Fitting a nanobody to a cyanobacterial 4-oxalocrotonate tautomerase

This site on 4-oxalocrotonate tautomerase from Cyanophyceae poses a problem of mixed chemistry. Its helices display acidic and neutral polar side chains close to hydrophobic ones. Covering such a surface displaces water, which is favorable over the greasy parts but costly for any polar group left without a partner.

Target sequence: MPLITLKANKIFSENIRDSLAEGLSLITEKTLRKNKQVIVIHFETADQLGQWYVGGAVKNHDEAIFELSILITQGTNTDAEKAEWIAQTWQLLTANLGNTPHPNYISIQEIDGKSWGYNGLSQAQRSIQSNK

Starting nanobody: QVQLQESGGGLVQAGGSLRLSCTTSGFTSSIFLISWFRQAPGEEREFVGRISAYSGRTRYADSVKGRFTISRDNAKNTFYLQMNSLKTEDTAVYYCAATILKTWYNYWGQGTQVTVSS

Predicted structure:
């Protein structure tokens, strides 16, 4: 059930975007043990000036900055698995976007299984349904 | 360390075909992507295409779509770039590169020359 969003101050070429999507899917499947068929990735990228600030100062697109986030069901991953996901996705992103001295945030947001899902069913409902 | 060696370059007439090989050795089970690039004298290295070692999915630069095809042999140690309908603009040194799992670092081959004569 993971939903991944990458926000960046750059527009990716189709080649880079496809490579990032495949890499993010693979890391998520292997380190968080998620079903590849329901890993969804959304790219929210723009190269418009004035969209990103660090320490109150605007950053231009010549200095790469990003935010990566993932939504997962609470209680489905260990601390070690989450730490590895952060490390691997950091390496993937910096290999494709370059390094920057700015903070680039990678976050894992855990949601109670009663409070989210896909295609009209919560995770809690899907657990009950598969048990039947 | 993964090592890559390109082969199959040479002289070919415009409209002709040529197949390049990228032979991989070392910890090849860690390869995520194989990419092809080319560089003409005095120009920057240009992306040509790639294949995922995991999904088999390919992607090509617009300048070569429909003319070039990337494939892999059954032993998974050799990758091919089939170049058809060659143009003089395709003249370049062709490089393969491997993207490695976990580090996501790229390893490069030495290159092979392709020359397309009119």
């Amino acid at each position: 059930m993971p939903l991944i969003t990458l926000k960046a101050n750059k527009i990716f070429s189709e080649n880079i975007r496809d490579s990032l999507a495949e890499g993010l899917s693979l890391i998520t499947e292997k380190t968080l043990r998620k079903n590849k068929q329901v890993i969804v990735i959304h790219f929210e990228t723009a190269d418009q000036l004035g969209q990103w600030y660090v320490g109150g100062a605007v950053k231009n697109h010549d200095e790469a900055i990003f935010e990566l986030s993932i939504l997962i069901t609470q209680g489905t991953n260990t601390d070690a698995e989450k730490a590895e996901w952060i490390a691997q996705t950091w390496q993937l992103l910096t290999a494709n976007l370059g390094n920057t001295p700015h903070p680039n945030y990678i976050s894992i947001q855990e949601i109670d299984g009663k409070s989210w899902g896909y295609n009209g069913l919560s995770q809690a409902q899907r657990s009950i349904q598969s048990n039947k | 360390q993964v090592q890559l060696q390109e082969s199959g370059g040479g002289l070919v007439q415009a409209g002709g075909s040529l197949r390049l090989s990228c032979t991989t050795s070392g910890f090849t089970s860690s390869i995520f992507l194989i990419s092809w690039f080319r560089q003409a004298p005095g120009e920057e290295r240009e992306f040509v295409g790639r294949i995922s070692a995991y999904s088999g999915r390919t992607r090509y630069a617009d300048s070569v779509k429909g003319r070039f095809t990337i494939s892999r042999d059954n032993a998974k140690n050799t990758f091919y770039l089939q170049m058809n309908s060659l143009k003089t603009e395709d003249t370049a040194v062709y490089y393969c590169a491997a993207t490695i799992l976990k580090t996501w670092y790229n390893y490069w081959g030495q290159g092979t020359q392709v020359t397309v004569s009119s």

Every structure here is a prediction, and every effect on binding is calculated from the modelled interface, with nothing measured. Residues are numbered sequentially along each chain, not by an antibody scheme. All swaps are in the binder, and each mutant is built on and compared with the reference, the best design so far.

In the starting model, binder Phe32 and Tyr54 meet target Leu26, while binder Trp104, in CDR3, lies against target Ile27, Gln91 and Leu92. Polar side chains of CDR2 engage target Glu14, Asn15, Asp18 and Glu22.

1. Q: What happens with Tyr54 to Trp and Lys102 to Ser? A: Computed binding goes down. In the reference, Tyr54 rests on target Leu26 and Lys30, and Lys102 meets target Gln88 through packing and a backbone hydrogen bond. The mutant cannot be placed reliably, so its contacts offer no explanation.

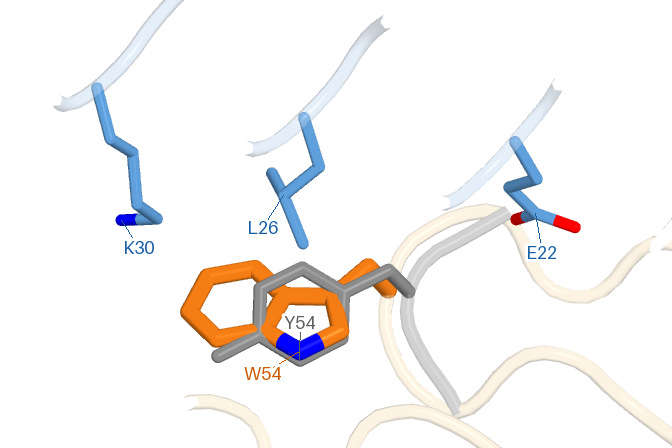
Tyr54 to Trp near target Glu22, Leu26 and Lys30, with the old side chain gray, the new one orange and target residues blue. Each close-up shows one of several predicted models, with close polar atoms joined by dashes; the discussion ignores those that don't recur across predictions.

2. Q: How do Arg59 to Asn and Lys102 to Tyr fare? A: The mutant comes out ahead in the prediction and becomes the reference. Position 59 trades salt bridges with target Glu14 and Asp18 for a hydrogen bond to Asp18 and contact with Asn15, while binder Arg57 picks up a salt bridge to Asp18. Tyr102 keeps the links to target Gln88 and also reaches Lys30. Either swap could be responsible.

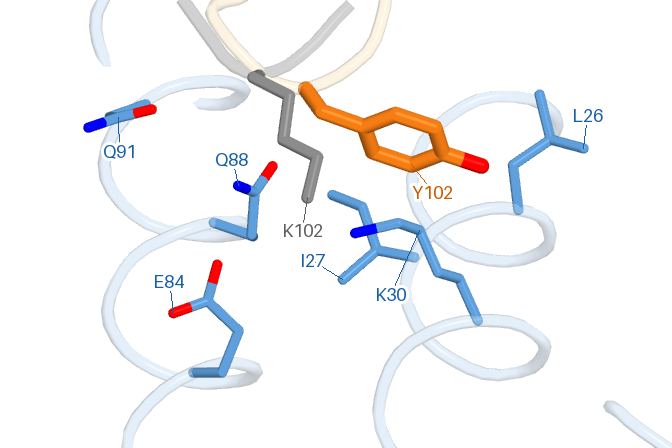
Lys102 to Tyr, with target residues including Lys30 and Gln88.

3. Q: What follows from Ser55 to Thr and Tyr105 to Arg? A: The pair falls behind in the prediction. Thr55 still hydrogen-bonds to target Glu22 but lacks serine's additional backbone bond, and neither residue at 105 has a steady partner. Elsewhere, binder Arg57 loses its salt bridge to target Asp18 while others form, so the contacts give no clear cause.

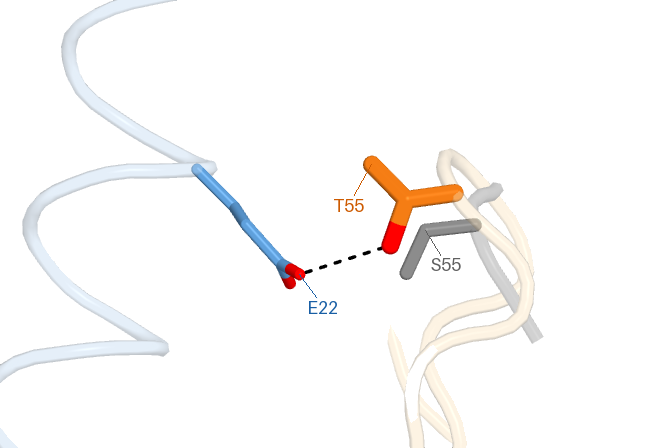
Ser55 to Thr beside target Glu22.

4. Q: What is the effect of Leu33 to Gln with Tyr102 to Lys? A: Computed binding goes up sharply, and both swaps are carried forward. Leu33 only grazes target Ser19, whereas Gln33 hydrogen-bonds to it, and binder Arg50 gains a salt bridge with target Glu22. Lys102 retains just the packing against target Gln88. An amide plausibly suits the serine hydroxyl better than a hydrocarbon does, though that swap is not tested alone.

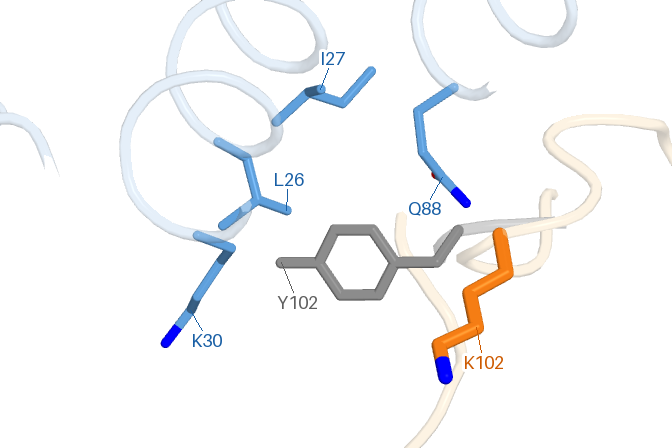
Tyr102 to Lys near target Leu26, Ile27, Lys30 and Gln88.

5. Q: What if Phe32 to Asp is paired with Tyr54 to Asp? A: This mutant lands far behind in the prediction, with no dependable binding orientation. Both rings cover target Leu26 in the reference, and Phe32 also touches Glu22 and Gly23. Two carboxylates probably make poor neighbors for a leucine and may be repelled by the glutamate.

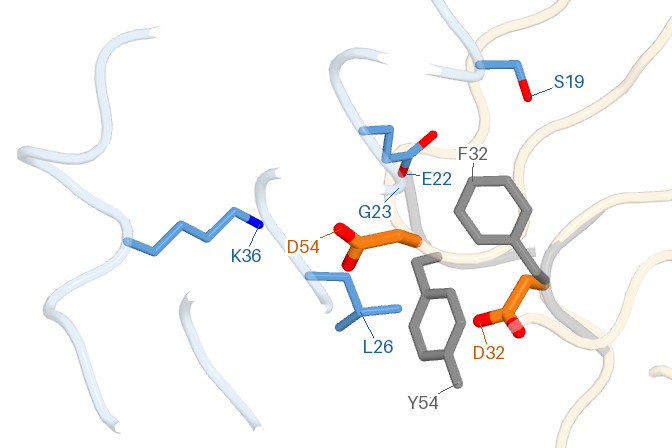
Phe32 to Asp and Tyr54 to Asp, laid onto the reference pose near target Glu22, Gly23 and Leu26.

6. Q: Where do Tyr54 to Arg and Trp104 to Met lead? A: Computed binding drops steeply, and the model settles on no trustworthy complex. The swaps remove the ring on target Leu26 and the indole that spans target Gly23, Ile27, Gln91 and Leu92 while hydrogen-bonding to Gln88. Methionine is hydrophobic too, but its lack of a broad face and an NH donor may matter.

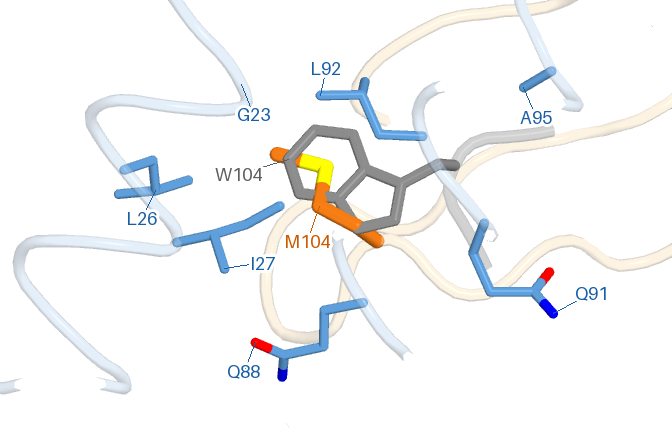
Trp104 to Met among target Gly23, Ile27, Gln88, Gln91 and Leu92.

7. Q: How does Arg50 to His with Trp104 to His compare? A: It comes out far behind in the prediction, and its placement is uncertain. In the reference, Arg50 lies against target Ser19 and pairs with Glu22. Histidine, shorter and mostly neutral, is unlikely to keep that salt bridge, and at 104 it would cover less surface than tryptophan.

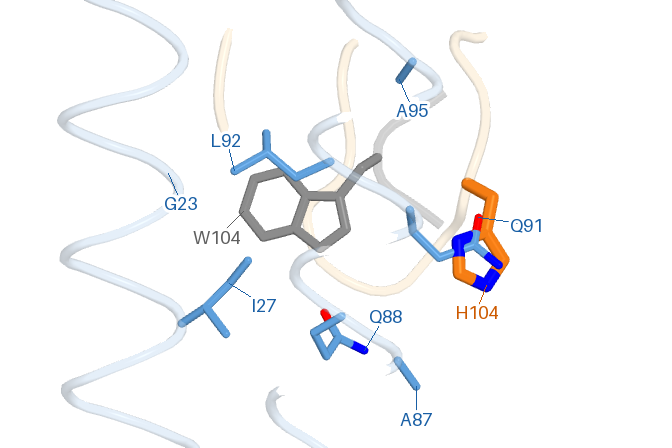
Trp104 to His, overlaid on the reference pose by target Ile27, Gln88 and Leu92.

8. Q: What do Phe32 to Thr and Lys102 to Phe do? A: They bring computed binding down. Thr32 still touches target Leu26 but no longer Glu22 or Gly23, and Phe102 merely brushes target Gln88 and Gln91, where lysine sits against Gln88. A new contact between binder Leu101 and target Lys30 apparently does not make up for the thinner packing.

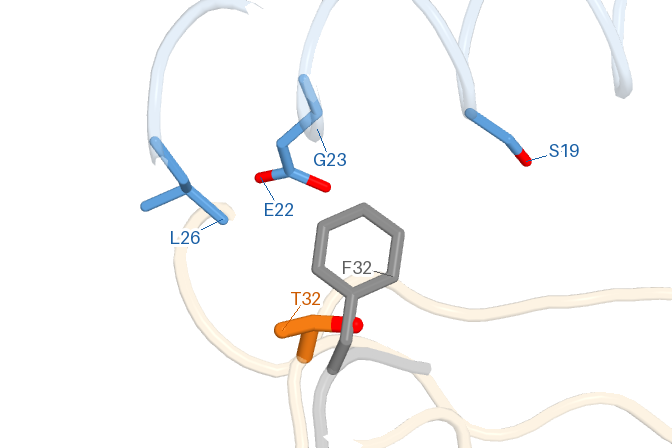
Phe32 to Thr beside target Ser19, Glu22, Gly23 and Leu26.

9. Q: What comes of Gln33 to Met and Trp104 to Gln? A: Computed binding goes far down, leaving no reliable complex to inspect. Methionine is a poor substitute for the amide that hydrogen-bonds to target Ser19, and glutamine offers little hydrophobic surface to target Ile27 and Leu92. Both mismatches may contribute.

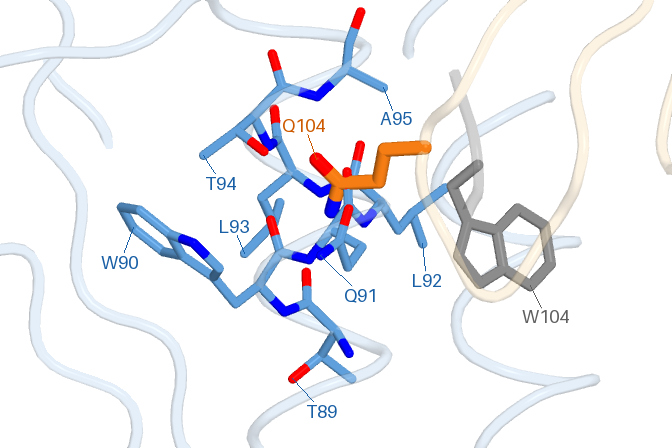
Trp104 to Gln, set onto the reference pose, with target Gln91, Leu92 and Ala95.

10. Q: How do Ser52 to Asn and Lys102 to Ser turn out? A: The prediction puts them far behind and cannot dock the mutant with confidence. In the reference, Ser52 hydrogen-bonds to target Glu22 and Lys102 leans on target Gln88. Asparagine may be too large for the serine's place, but Ser102 also appears in mutant 1 and could share the blame.

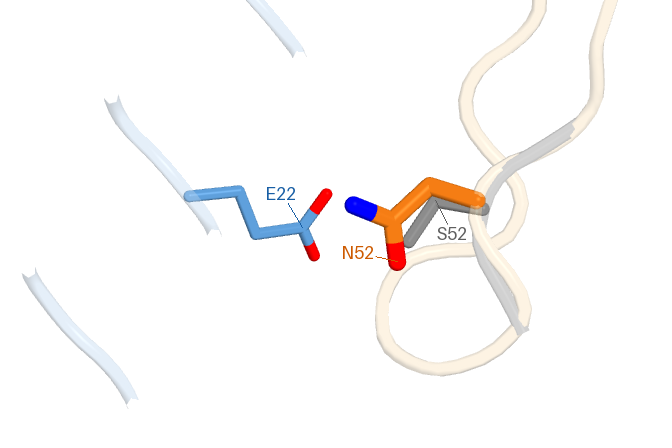
Ser52 to Asn, superimposed on the reference pose at target Glu22.

11. Q: What about Arg50 to Leu and Tyr105 to Phe? A: Computed binding falls a long way, and the nanobody shifts on the target. Leu50 cannot form the salt bridge to target Glu22 and only skims Ser19 and Asn96, while Phe105 hardly reaches target Gln91. Binder Phe47 and Asn59 lose their respective links to target Asn15 and Asp18. Arg50 may therefore help set the orientation.

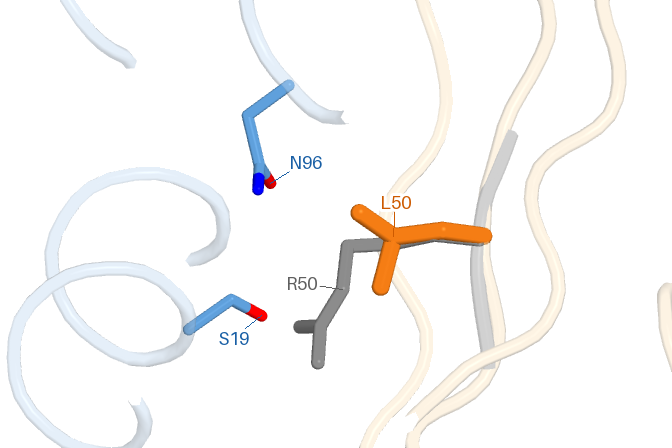
Arg50 to Leu near target Ser19 and Asn96, with the old binder laid onto the new pose.

12. Q: What results from Asn59 to Arg and Lys102 to Gly? A: The mutant comes out behind in the prediction. Arg59 regains salt bridges to target Glu14 and Asp18, but binder Arg57 and Arg50 lose theirs to Asp18 and Glu22. Gly102 scarcely contacts target Gln88. The added arginine may simply compete with its neighbors, although the glycine could also carry a cost.

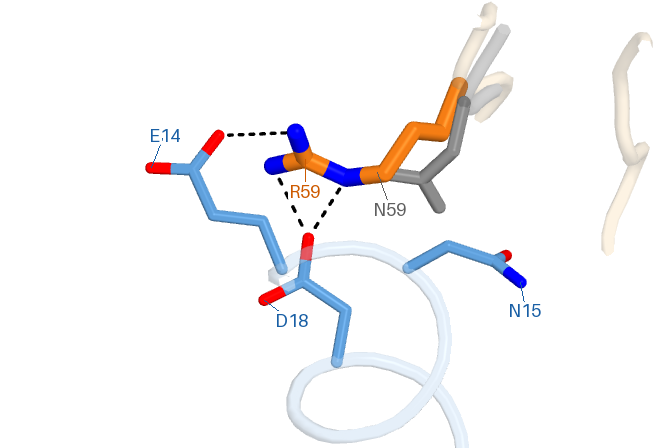
Asn59 to Arg facing target Glu14, Asn15 and Asp18.

13. Q: What happens with Ser55 to Asn and Tyr105 to Arg? A: Computed binding goes up, making this the reference. Asn55 keeps a hydrogen bond to target Glu22 and adds packing against it. Arg105 reaches target Ala95, where tyrosine has no steady contact, though binder Lys102 stops packing against target Gln88. Arg105 also occurs in mutant 3, so any benefit from it seems to depend on context.

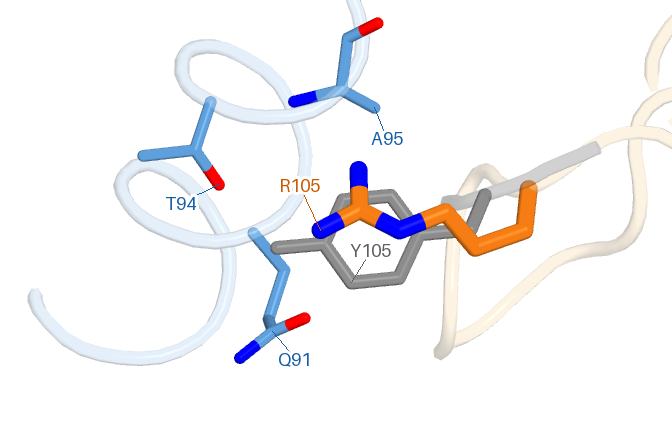
Tyr105 to Arg near target Gln91, Thr94 and Ala95.

14. Q: How do Arg57 to Lys and Trp104 to Gln fare? A: They finish far behind in the prediction, without a credible docked structure. Lysine keeps the charge with which Arg57 pairs with target Asp18, whereas glutamine gives up the large ring over target Ile27 and Leu92. Losing tryptophan is the likelier cause, given mutants 6, 7 and 9, but none isolates it.

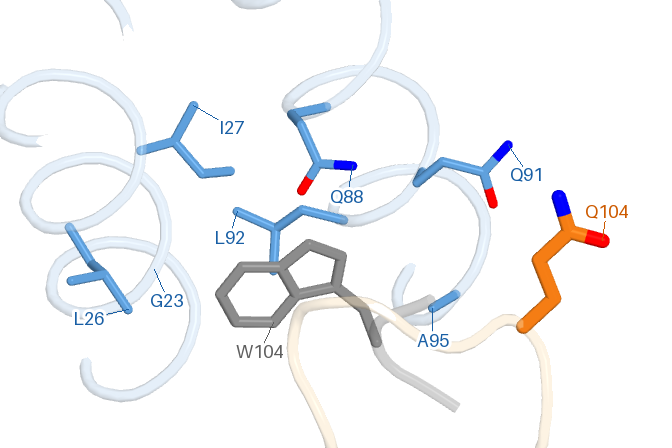
Trp104 to Gln, placed on the reference pose among target Gly23, Ile27, Gln88 and Leu92.

15. Q: What is the effect of Tyr54 to Asp with Thr58 to Leu? A: Computed binding goes down heavily. Tyr54 lies across target Glu22, Ser25, Leu26 and Lys36, while Asp54 makes only a salt bridge to Lys36. Binder Asn55 and Arg105 also lose their contacts, and position 58 has no steady partner either way. One salt bridge seems a poor trade for the ring's coverage.

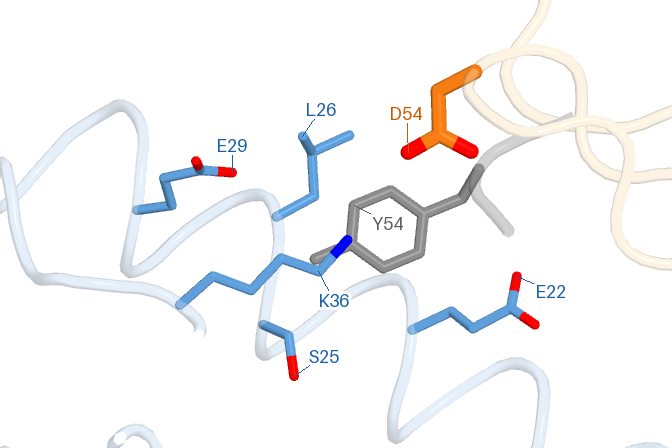
Tyr54 to Asp with target Glu22, Ser25, Leu26, Glu29 and Lys36.

16. Q: Where do Tyr54 to Ala and Arg105 to Tyr lead? A: The mutant trails far behind in the prediction. Ala54 keeps none of the ring's contacts, Tyr105 loses touch with target Ala95, and binder Asn55 no longer packs against target Glu22. Since alanine adds no charge, lost packing is a plausible cause, perhaps at both positions.

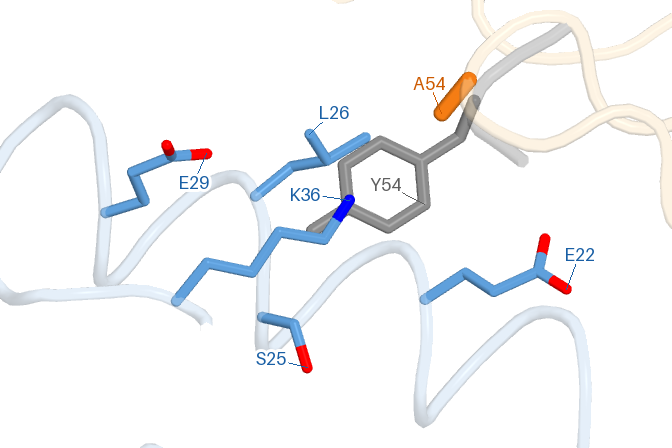
Tyr54 to Ala with target Glu22, Ser25, Leu26, Glu29 and Lys36.

The best design overall is mutant 13, which has a confidently modelled interface and comes out far ahead of the start in the prediction. It carries Leu33 to Gln, Ser55 to Asn, Arg59 to Asn and Tyr105 to Arg, with position 102 back at lysine.

Final nanobody: QVQLQESGGGLVQAGGSLRLSCTTSGFTSSIFQISWFRQAPGEEREFVGRISAYNGRTNYADSVKGRFTISRDNAKNTFYLQMNSLKTEDTAVYYCAATILKTWRNYWGQGTQVTVSS

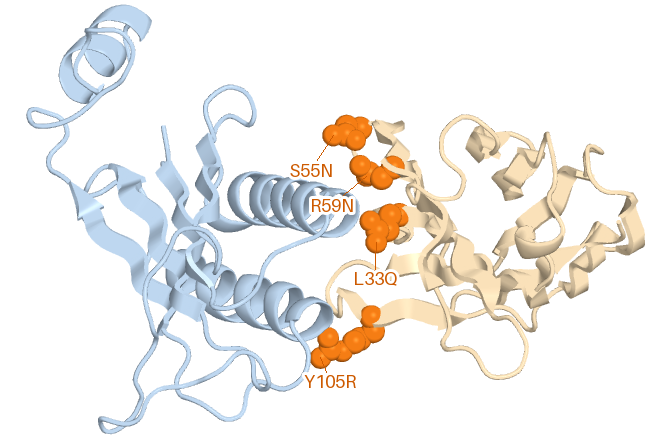
The final complex, with the target pale blue, the binder pale orange and side chains that differ from the start as orange spheres.

For this target, the predictions favor large aromatic side chains over the hydrophobic patch: binder Phe32 and Tyr54 around target Leu26, and binder Trp104 across target Gly23, Ile27, Gln91 and Leu92, with a hydrogen bond to Gln88.

On the polar side, they favor well-placed hydrogen-bond donors and positive charges. Target Glu22 takes a salt bridge from binder Arg50 and hydrogen bonds from Ser52 and Asn55. Target Asp18 pairs with binder Arg57 and Asn59, and target Ser19 with binder Gln33. Binder Phe47, Lys102 and Arg105 add contacts to target Asn15, Gln88 and Ala95, respectively.

Because the swaps come in pairs, lessons about single positions remain inferences. With that caution, the predictions argue against replacing the rings at binder positions 32, 54 and 104 with smaller or charged side chains, removing Arg50, enlarging Ser52, or adding a salt bridge at the expense of existing packing and charge pairs.